The target was a DUF4259 domain-containing protein from Nocardioides, with this sequence: MSVWGTGAFENDEAAAWCDELDDHADPGDFAVRTLRTGDTPGRVVAAASWLAAGVPGVAEPVDGPSTPPITPDAETADAAVEALGAVLTDEPWFGQWADPAERAAARAYVRSVIETWETTIG

The starting design was a 63-residue minibinder: PLSPEDQALYDEARRKGYSSPEQIFLFMEVRKKRDAERKASGSLTRAERLRRAAEQRQQQRRQ

In silico complex, binder last:
């Protein structure tokens, strides 16, 4: 498993997820199922970030899928917050960034996506 | 009238739920860009291509 940045799509898990999303007949459903199945951290962050980019005013991170974002449904925010919360507790995932500053930035990115989704609830 | 390649992309966008002309056009543009990048990259996977590009950017910044 490799990482080359701290953004949503700058790792092997996310890159593979992007290819699967691009091939899926129903990308919105695929992304929501990623959140709900308790998938691996890179896939969860990728799905939550792609869906968030469908919210007005939210930019899509670099290197994302070749499938334009869609407007998420009302149920998506709760699923994203729950799945991302579990990612924050996955110490092996964040251990891939050996540099402490990069590790902190990777955690901060995940928290920022949670904040984005919590804003849509509130 | 659309070329065969454009018609296939249009039909795919419709199947995936992109319904407005603006959404369909965006879908087609994004997929054409991906297809061009794949041709330029040969057999590299998305992860390999992106990792190499990031490493090149970091190497250039050090110079």
């Amino acid at each position: 498993m490799s990482v080359w940045g701290t953004g949503a799509f700058e790792n092997d898990e996310a890159a593979a997820w992007c290819d699967e999303l691009d091939d899926h007949a129903d990308p919105g459903d695929f992304a929501v199922r990623t959140l709900r199945t308790g998938d691996t951290p890179g896939r969860v962050v990728a799905a939550a970030s792609w869906l968030a980019a469908g919210v007005p005013g939210v930019a899509e991170p670099v290197d994302g899928p070749s499938t334009p974002p869609i407007t998420p449904d009302a149920e998506t925010a709760d699923a994203a917050v729950e799945a991302l919360g579990a990612v924050l507790t996955d110490e092996p995932w964040f251990g891939q960034w050996a540099d402490p500053a990069e590790r902190a930035a990777a955690r901060a990115y995940v928290r920022s996506v949670i904040e984005t989704w919590e804003t849509t609830i509130g | 009238p659309l070329s065969p390649e454009d018609q296939a992309l249009y039909d795919e966008a419709r199947r995936k739920g992109y319904s407005s002309p603006e959404q369909i056009f965006l879908f087609m543009e994004v997929r054409k860009k991906r297809d061009a990048e794949r041709k330029a990259s040969g057999s590299l996977t998305r992860a390999e291509r992106l990792r190499r590009a990031a490493e090149q950017r970091q190497q250039q910044r050090r110079q």

The site on the target combined a helical stretch carrying the acidic D12, D19 and D22 with loops that included W4 and the run from E60 to I70. The binder faced it with three helices and a loop. Each candidate carried one replacement in the binder and was compared with the baseline, the best design up to that point. All structures and binding outcomes here came from computation, and none was measured.

## Candidate 1: F27R

With F27R, predicted affinity was far lower. In the baseline, F27 in the binder's second helix rested against the target's P68. With arginine there, the binder could not be placed reliably on the target. Aromatic rings pair well with proline, and a flexible, charged chain was probably a poor substitute.

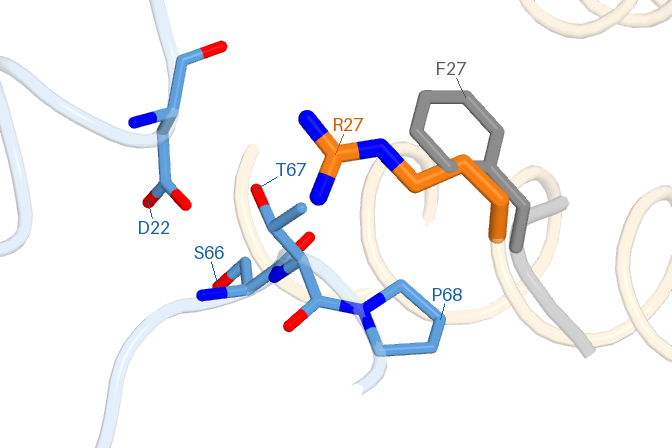
F27R laid onto the baseline pose near target D22, S66, T67 and P68, with the old side chain gray, the new one orange and target residues blue. Here and below, any dashes link polar atoms that lie close in one sampled model; the description keeps to bonds found in a majority of the models.

## Candidate 2: L50E

L50E made a much poorer predicted binder. Leucine, in the third helix, had lain against the target's W4 and D63, whereas glutamate kept only W4. Bringing a negative charge toward an aspartate, while giving up nonpolar surface, may explain the loss.

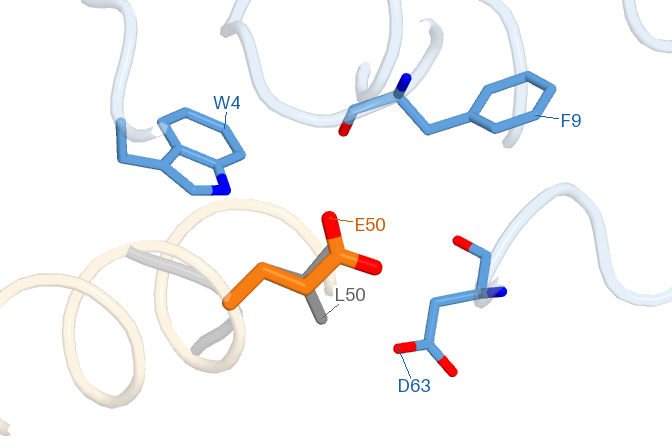
L50E with target W4, F9 and D63.

## Candidate 3: R51K

R51K was predicted to be neutral. Like arginine, lysine at this third-helix position touched the target's W4 and formed a salt bridge with its D12. It added a hydrogen bond to target S2, while the binder's R46 lost some packing against target D19. Either long, positive side chain seemed to serve, and the baseline kept arginine.

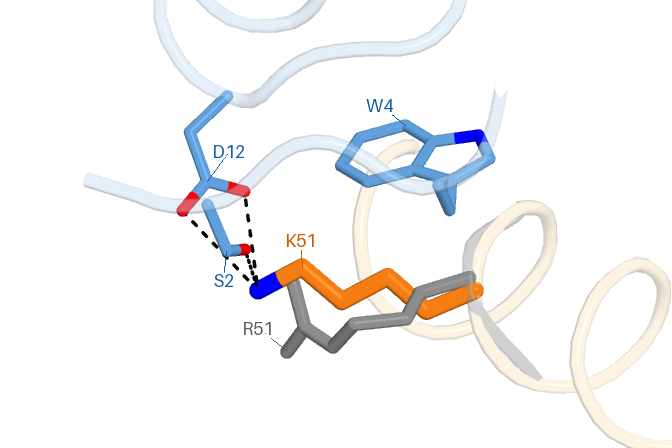
R51K with target S2, W4 and D12.

## Candidate 4: E12S

E12S was expected to reduce affinity sharply. The binder's E12, in the first helix, had only grazed the target's D22, yet the serine variant yielded no dependable complex. So faint a contact did not explain the result, though serine's weaker tendency to form helix may have mattered.

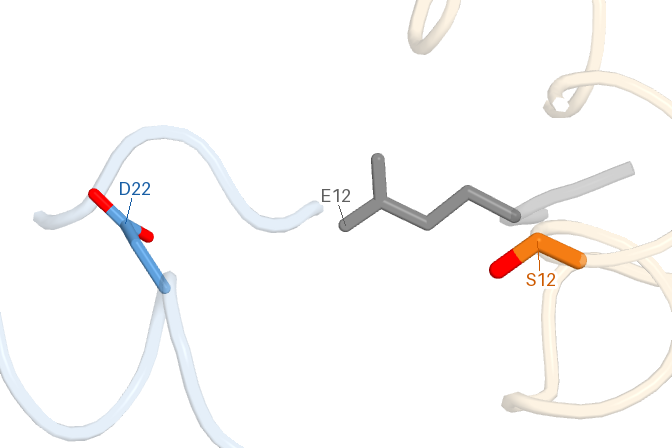
E12S laid onto the baseline pose, with target D22.

## Candidate 5: L26R

L26R left predicted affinity about the same. Arginine preserved the contact that this second-helix leucine had made with the target's P68, and it also reached target E60 to form a salt bridge. An exposed ion pair can gain little once the cost of shedding water is paid, which may be why it brought no benefit. Leucine stayed.

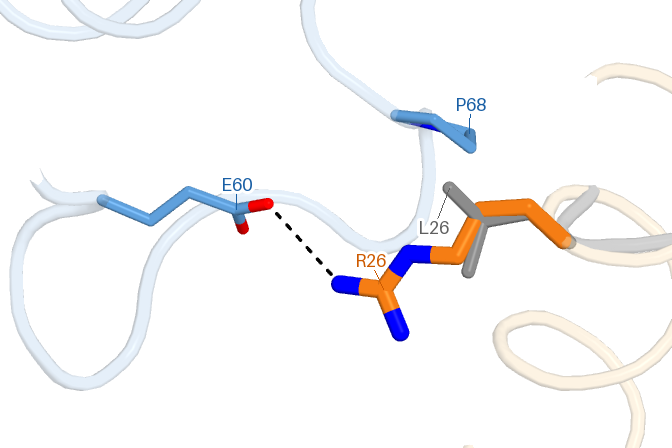
L26R with target E60 and P68.

## Candidate 6: A54R

The A54R candidate was predicted to bind worse. Alanine in the third helix had sat against the target's W4. Arginine did so too and added a hydrogen bond to the W4 backbone, so the contacts alone did not account for the decline. Fixing a long, flexible chain in place may have cost more than the bond returned.

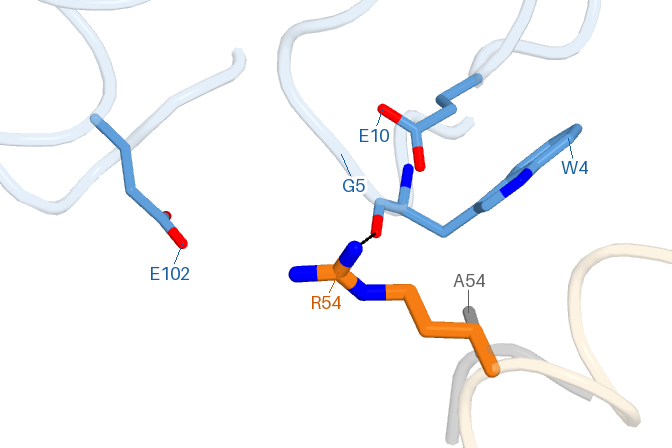
A54R with target W4, G5, E10 and E102.

## Candidate 7: L50Y

L50Y was a better predicted binder and became the baseline. Tyrosine retained leucine's contacts with the target's W4 and D63 and extended to G64, hydrogen bonding to its backbone. A broad ring tipped with a hydroxyl plausibly suited a spot where a tryptophan met a polar loop.

Elsewhere, the binder's R57 gained salt bridges with target E10 and D63, while its A54 lost contact with W4 and its R31 lost packing against D22. The benefit may therefore have come partly from beyond the tyrosine itself.

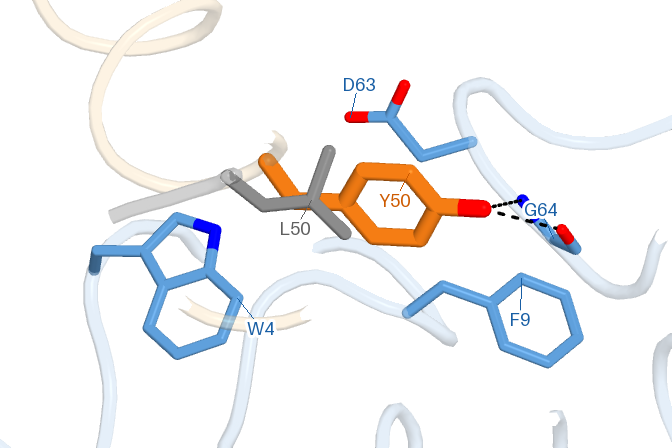
L50Y with target W4, F9, D63 and G64.

## Candidate 8: R31K

R31K was predicted to be strongly deleterious. From the second helix, R31 had hydrogen bonded to the target's T67 and to the backbones of D22 and S66, while also lying against S66. With lysine, the binder's placement became uncertain. The charge was unchanged, which suggested that this position needed arginine's branched tip, able to donate hydrogen bonds in several directions.

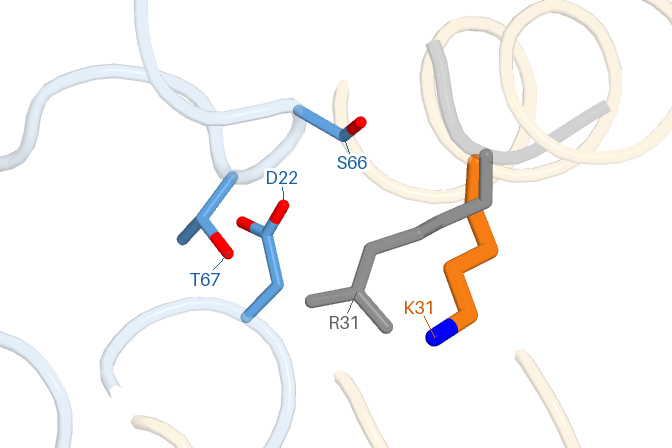
R31K with target D22, S66 and T67.

## Candidate 9: R57Y

Predicted affinity was much lower with R57Y. Arginine in the third helix had paired with the target's acidic E10 and D63, and no trustworthy arrangement emerged for the tyrosine variant. An uncharged ring cannot form salt bridges, so losing them was the likely cause.

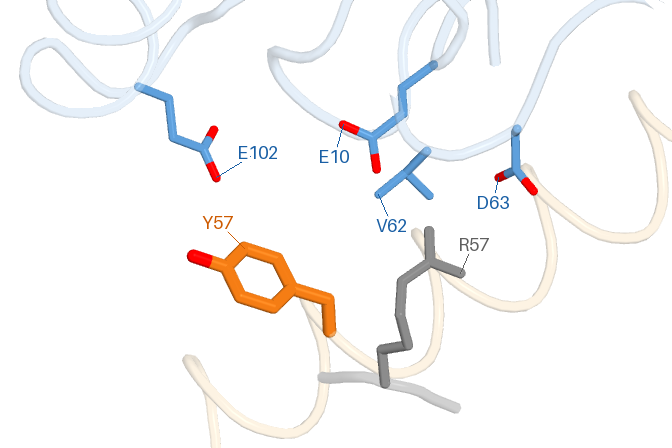
R57Y laid onto the baseline pose, with target E10, V62, D63 and E102.

## Candidate 10: Y50I

Y50I was predicted to bind far worse. Isoleucine still met the target's W4 and D63, but tyrosine's contact and hydrogen bond with G64 disappeared, and the binder's A47 came away from W4. Taken with leucine and glutamate, this suggested that position 50 favored a ring long enough to cover W4 and bond to the loop.

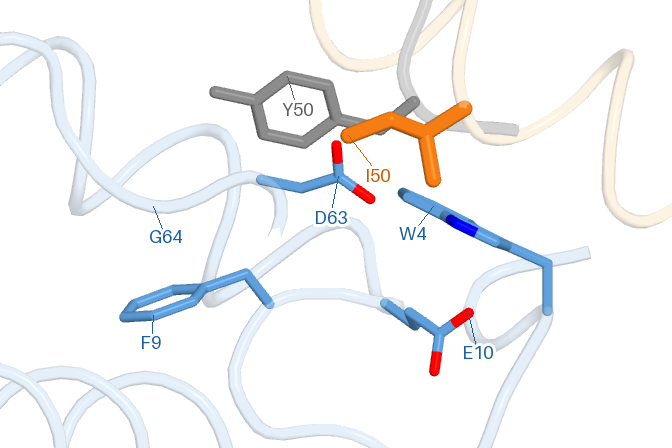
Y50I with target W4, F9, E10, D63 and G64.

## Candidate 11: V30K

V30K was expected to enhance affinity, and it joined L50Y in the baseline. Valine in the second helix had touched only the target's S66. Lysine kept that contact, lay against P68 and formed a salt bridge with E60. The binder's Y18 also gained contact with target T67, and its R34 gained a salt bridge with D22.

Lysine's hydrocarbon stem probably suited the loop surface, and its charged tip the acid. Since L26R had reached E60 without benefit, the added packing and neighboring changes may have mattered as much as that bridge.

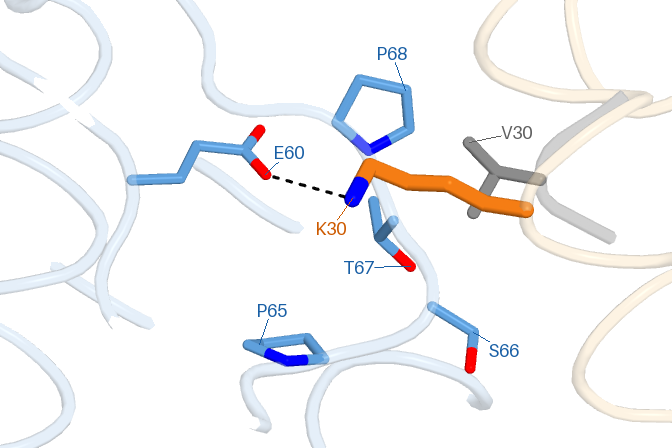
V30K with target E60, P65, S66, T67 and P68.

## Candidate 12: F27L

F27L gave a far poorer predicted binder. Phenylalanine had still been resting on the target's P68, and with leucine the complex could not be modelled with any certainty. Leucine is nonpolar, yet it fared badly just as arginine had, which pointed to a need for the flat aromatic ring.

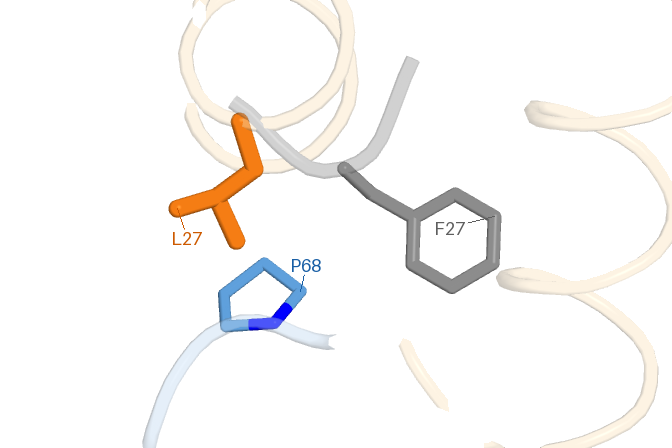
F27L laid onto the baseline pose, with target P68.

## Candidate 13: R46Y

R46Y was expected to reduce affinity greatly. From the third helix, arginine had lain along the target's A15 and C18, formed salt bridges with D19 and D22, and hydrogen bonded to the G64 backbone. Tyrosine touched all those helical residues and hydrogen bonded to D22 and S66, but the salt bridges and the G64 bond were gone. The binder's A47 also lost W4. Neutral contacts apparently could not stand in for positive charge between neighboring aspartates.

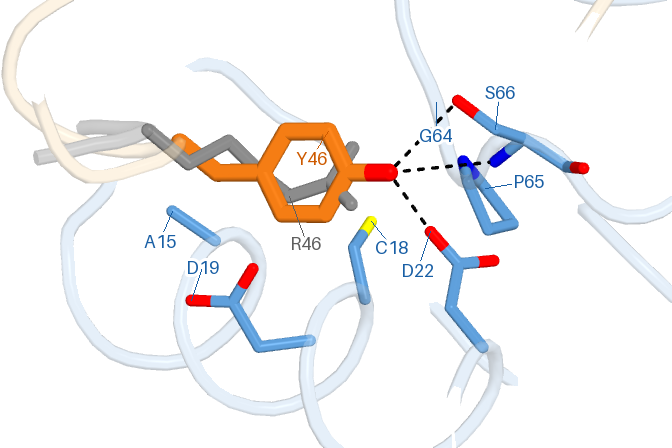
R46Y with target A15, C18, D19, D22, G64, P65 and S66.

## Candidate 14: R31Y

With R31Y, the design was predicted to bind much worse. Arginine's links to the target's D22, S66 and T67 gave way to a tyrosine that made no lasting contact with the target. Neither lysine's charge nor tyrosine's bulk had been enough, supporting the idea that arginine's hydrogen-bonding geometry was what counted.

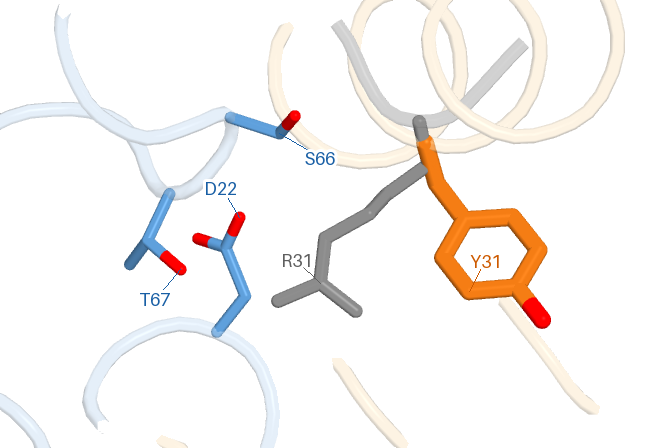
R31Y with target D22, S66 and T67.

## Candidate 15: A47L

A47L was predicted to be highly deleterious. Alanine in the third helix had nestled against the target's W4. Leucine instead met target D12, A15 and A16, and its backbone hydrogen bonded to D19.

The changes spread along the binder. R38 gained a salt bridge with target D19, and R46 gained hydrogen bonds to D19 and S66. However, R34 lost its bridge to D22, Y50 its bond to G64, and R51 its contact with W4. The larger side chain seemed to have pushed the helix out of its close fit.

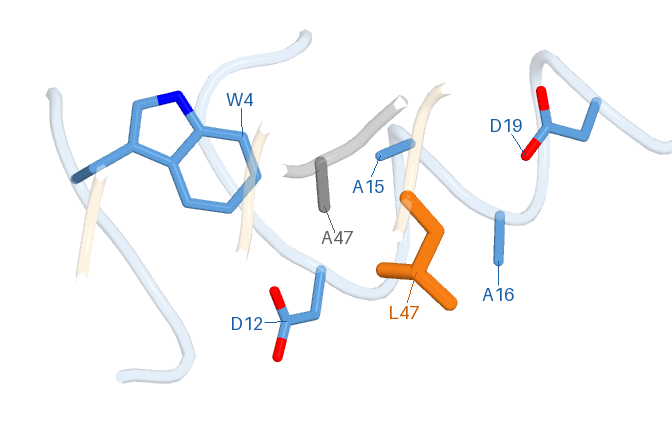
A47L with target W4, D12, A15, A16 and D19.

## Candidate 16: R57Y

R57Y, now made on the baseline containing K30, again had far lower predicted affinity. Arginine had still bridged the target's E10 and D63, and tyrosine once more left the binding arrangement unresolved. The added contacts around K30 apparently could not compensate.

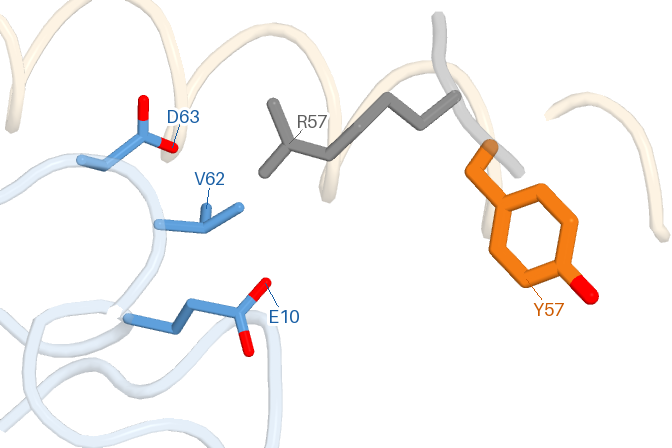
R57Y laid onto the baseline pose, with target E10, V62 and D63.

## The best design and what the predictions favored

The best design was V30K+L50Y, a far better predicted binder than the start, with a confidently modelled interface: PLSPEDQALYDEARRKGYSSPEQIFLFMEKRKKRDAERKASGSLTRAERYRRAAEQRQQQRRQ

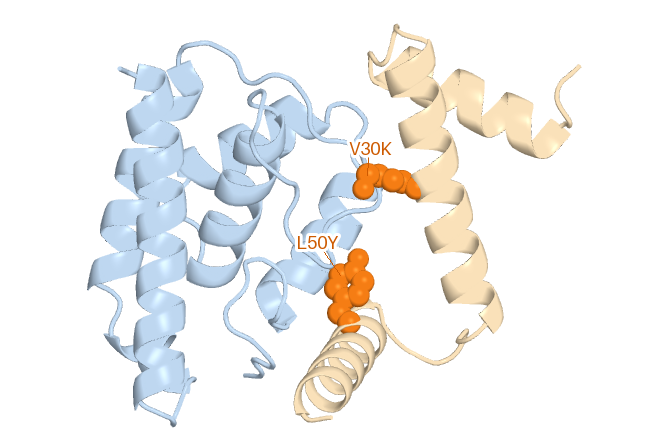
The whole final complex, with the target pale blue, the binder pale orange and the side chains that differ from the start as orange spheres.

The predictions favored a binder that met this acidic target with well-placed positive charges. These were R46 against target D19 and D22, R57 against E10 and D63, and K30 against E60. Position 31 called for arginine specifically, probably to tie target D22, S66 and T67 together through hydrogen bonds. The binder's K16, Y18 and R34 also contacted the target but were never varied.

The predictions also favored aromatic rings against the target's exposed rings: F27 on P68, and Y50 on W4, where it also bonded to the D63 and G64 backbone. Beside W4, alanine was preferred to the larger residues tried at binder positions 47 and 54. Position 26 accepted leucine or arginine, and position 51 arginine or lysine.

The replacements to avoid, by these predictions, were tyrosine in place of R31, R46 or R57, lysine at 31, loss of the ring at 27, an acid or isoleucine at 50, and serine at 12. A new hydrogen bond or salt bridge did not by itself raise predicted affinity, and the favored replacements added one while keeping the position's existing contacts and extending its packing.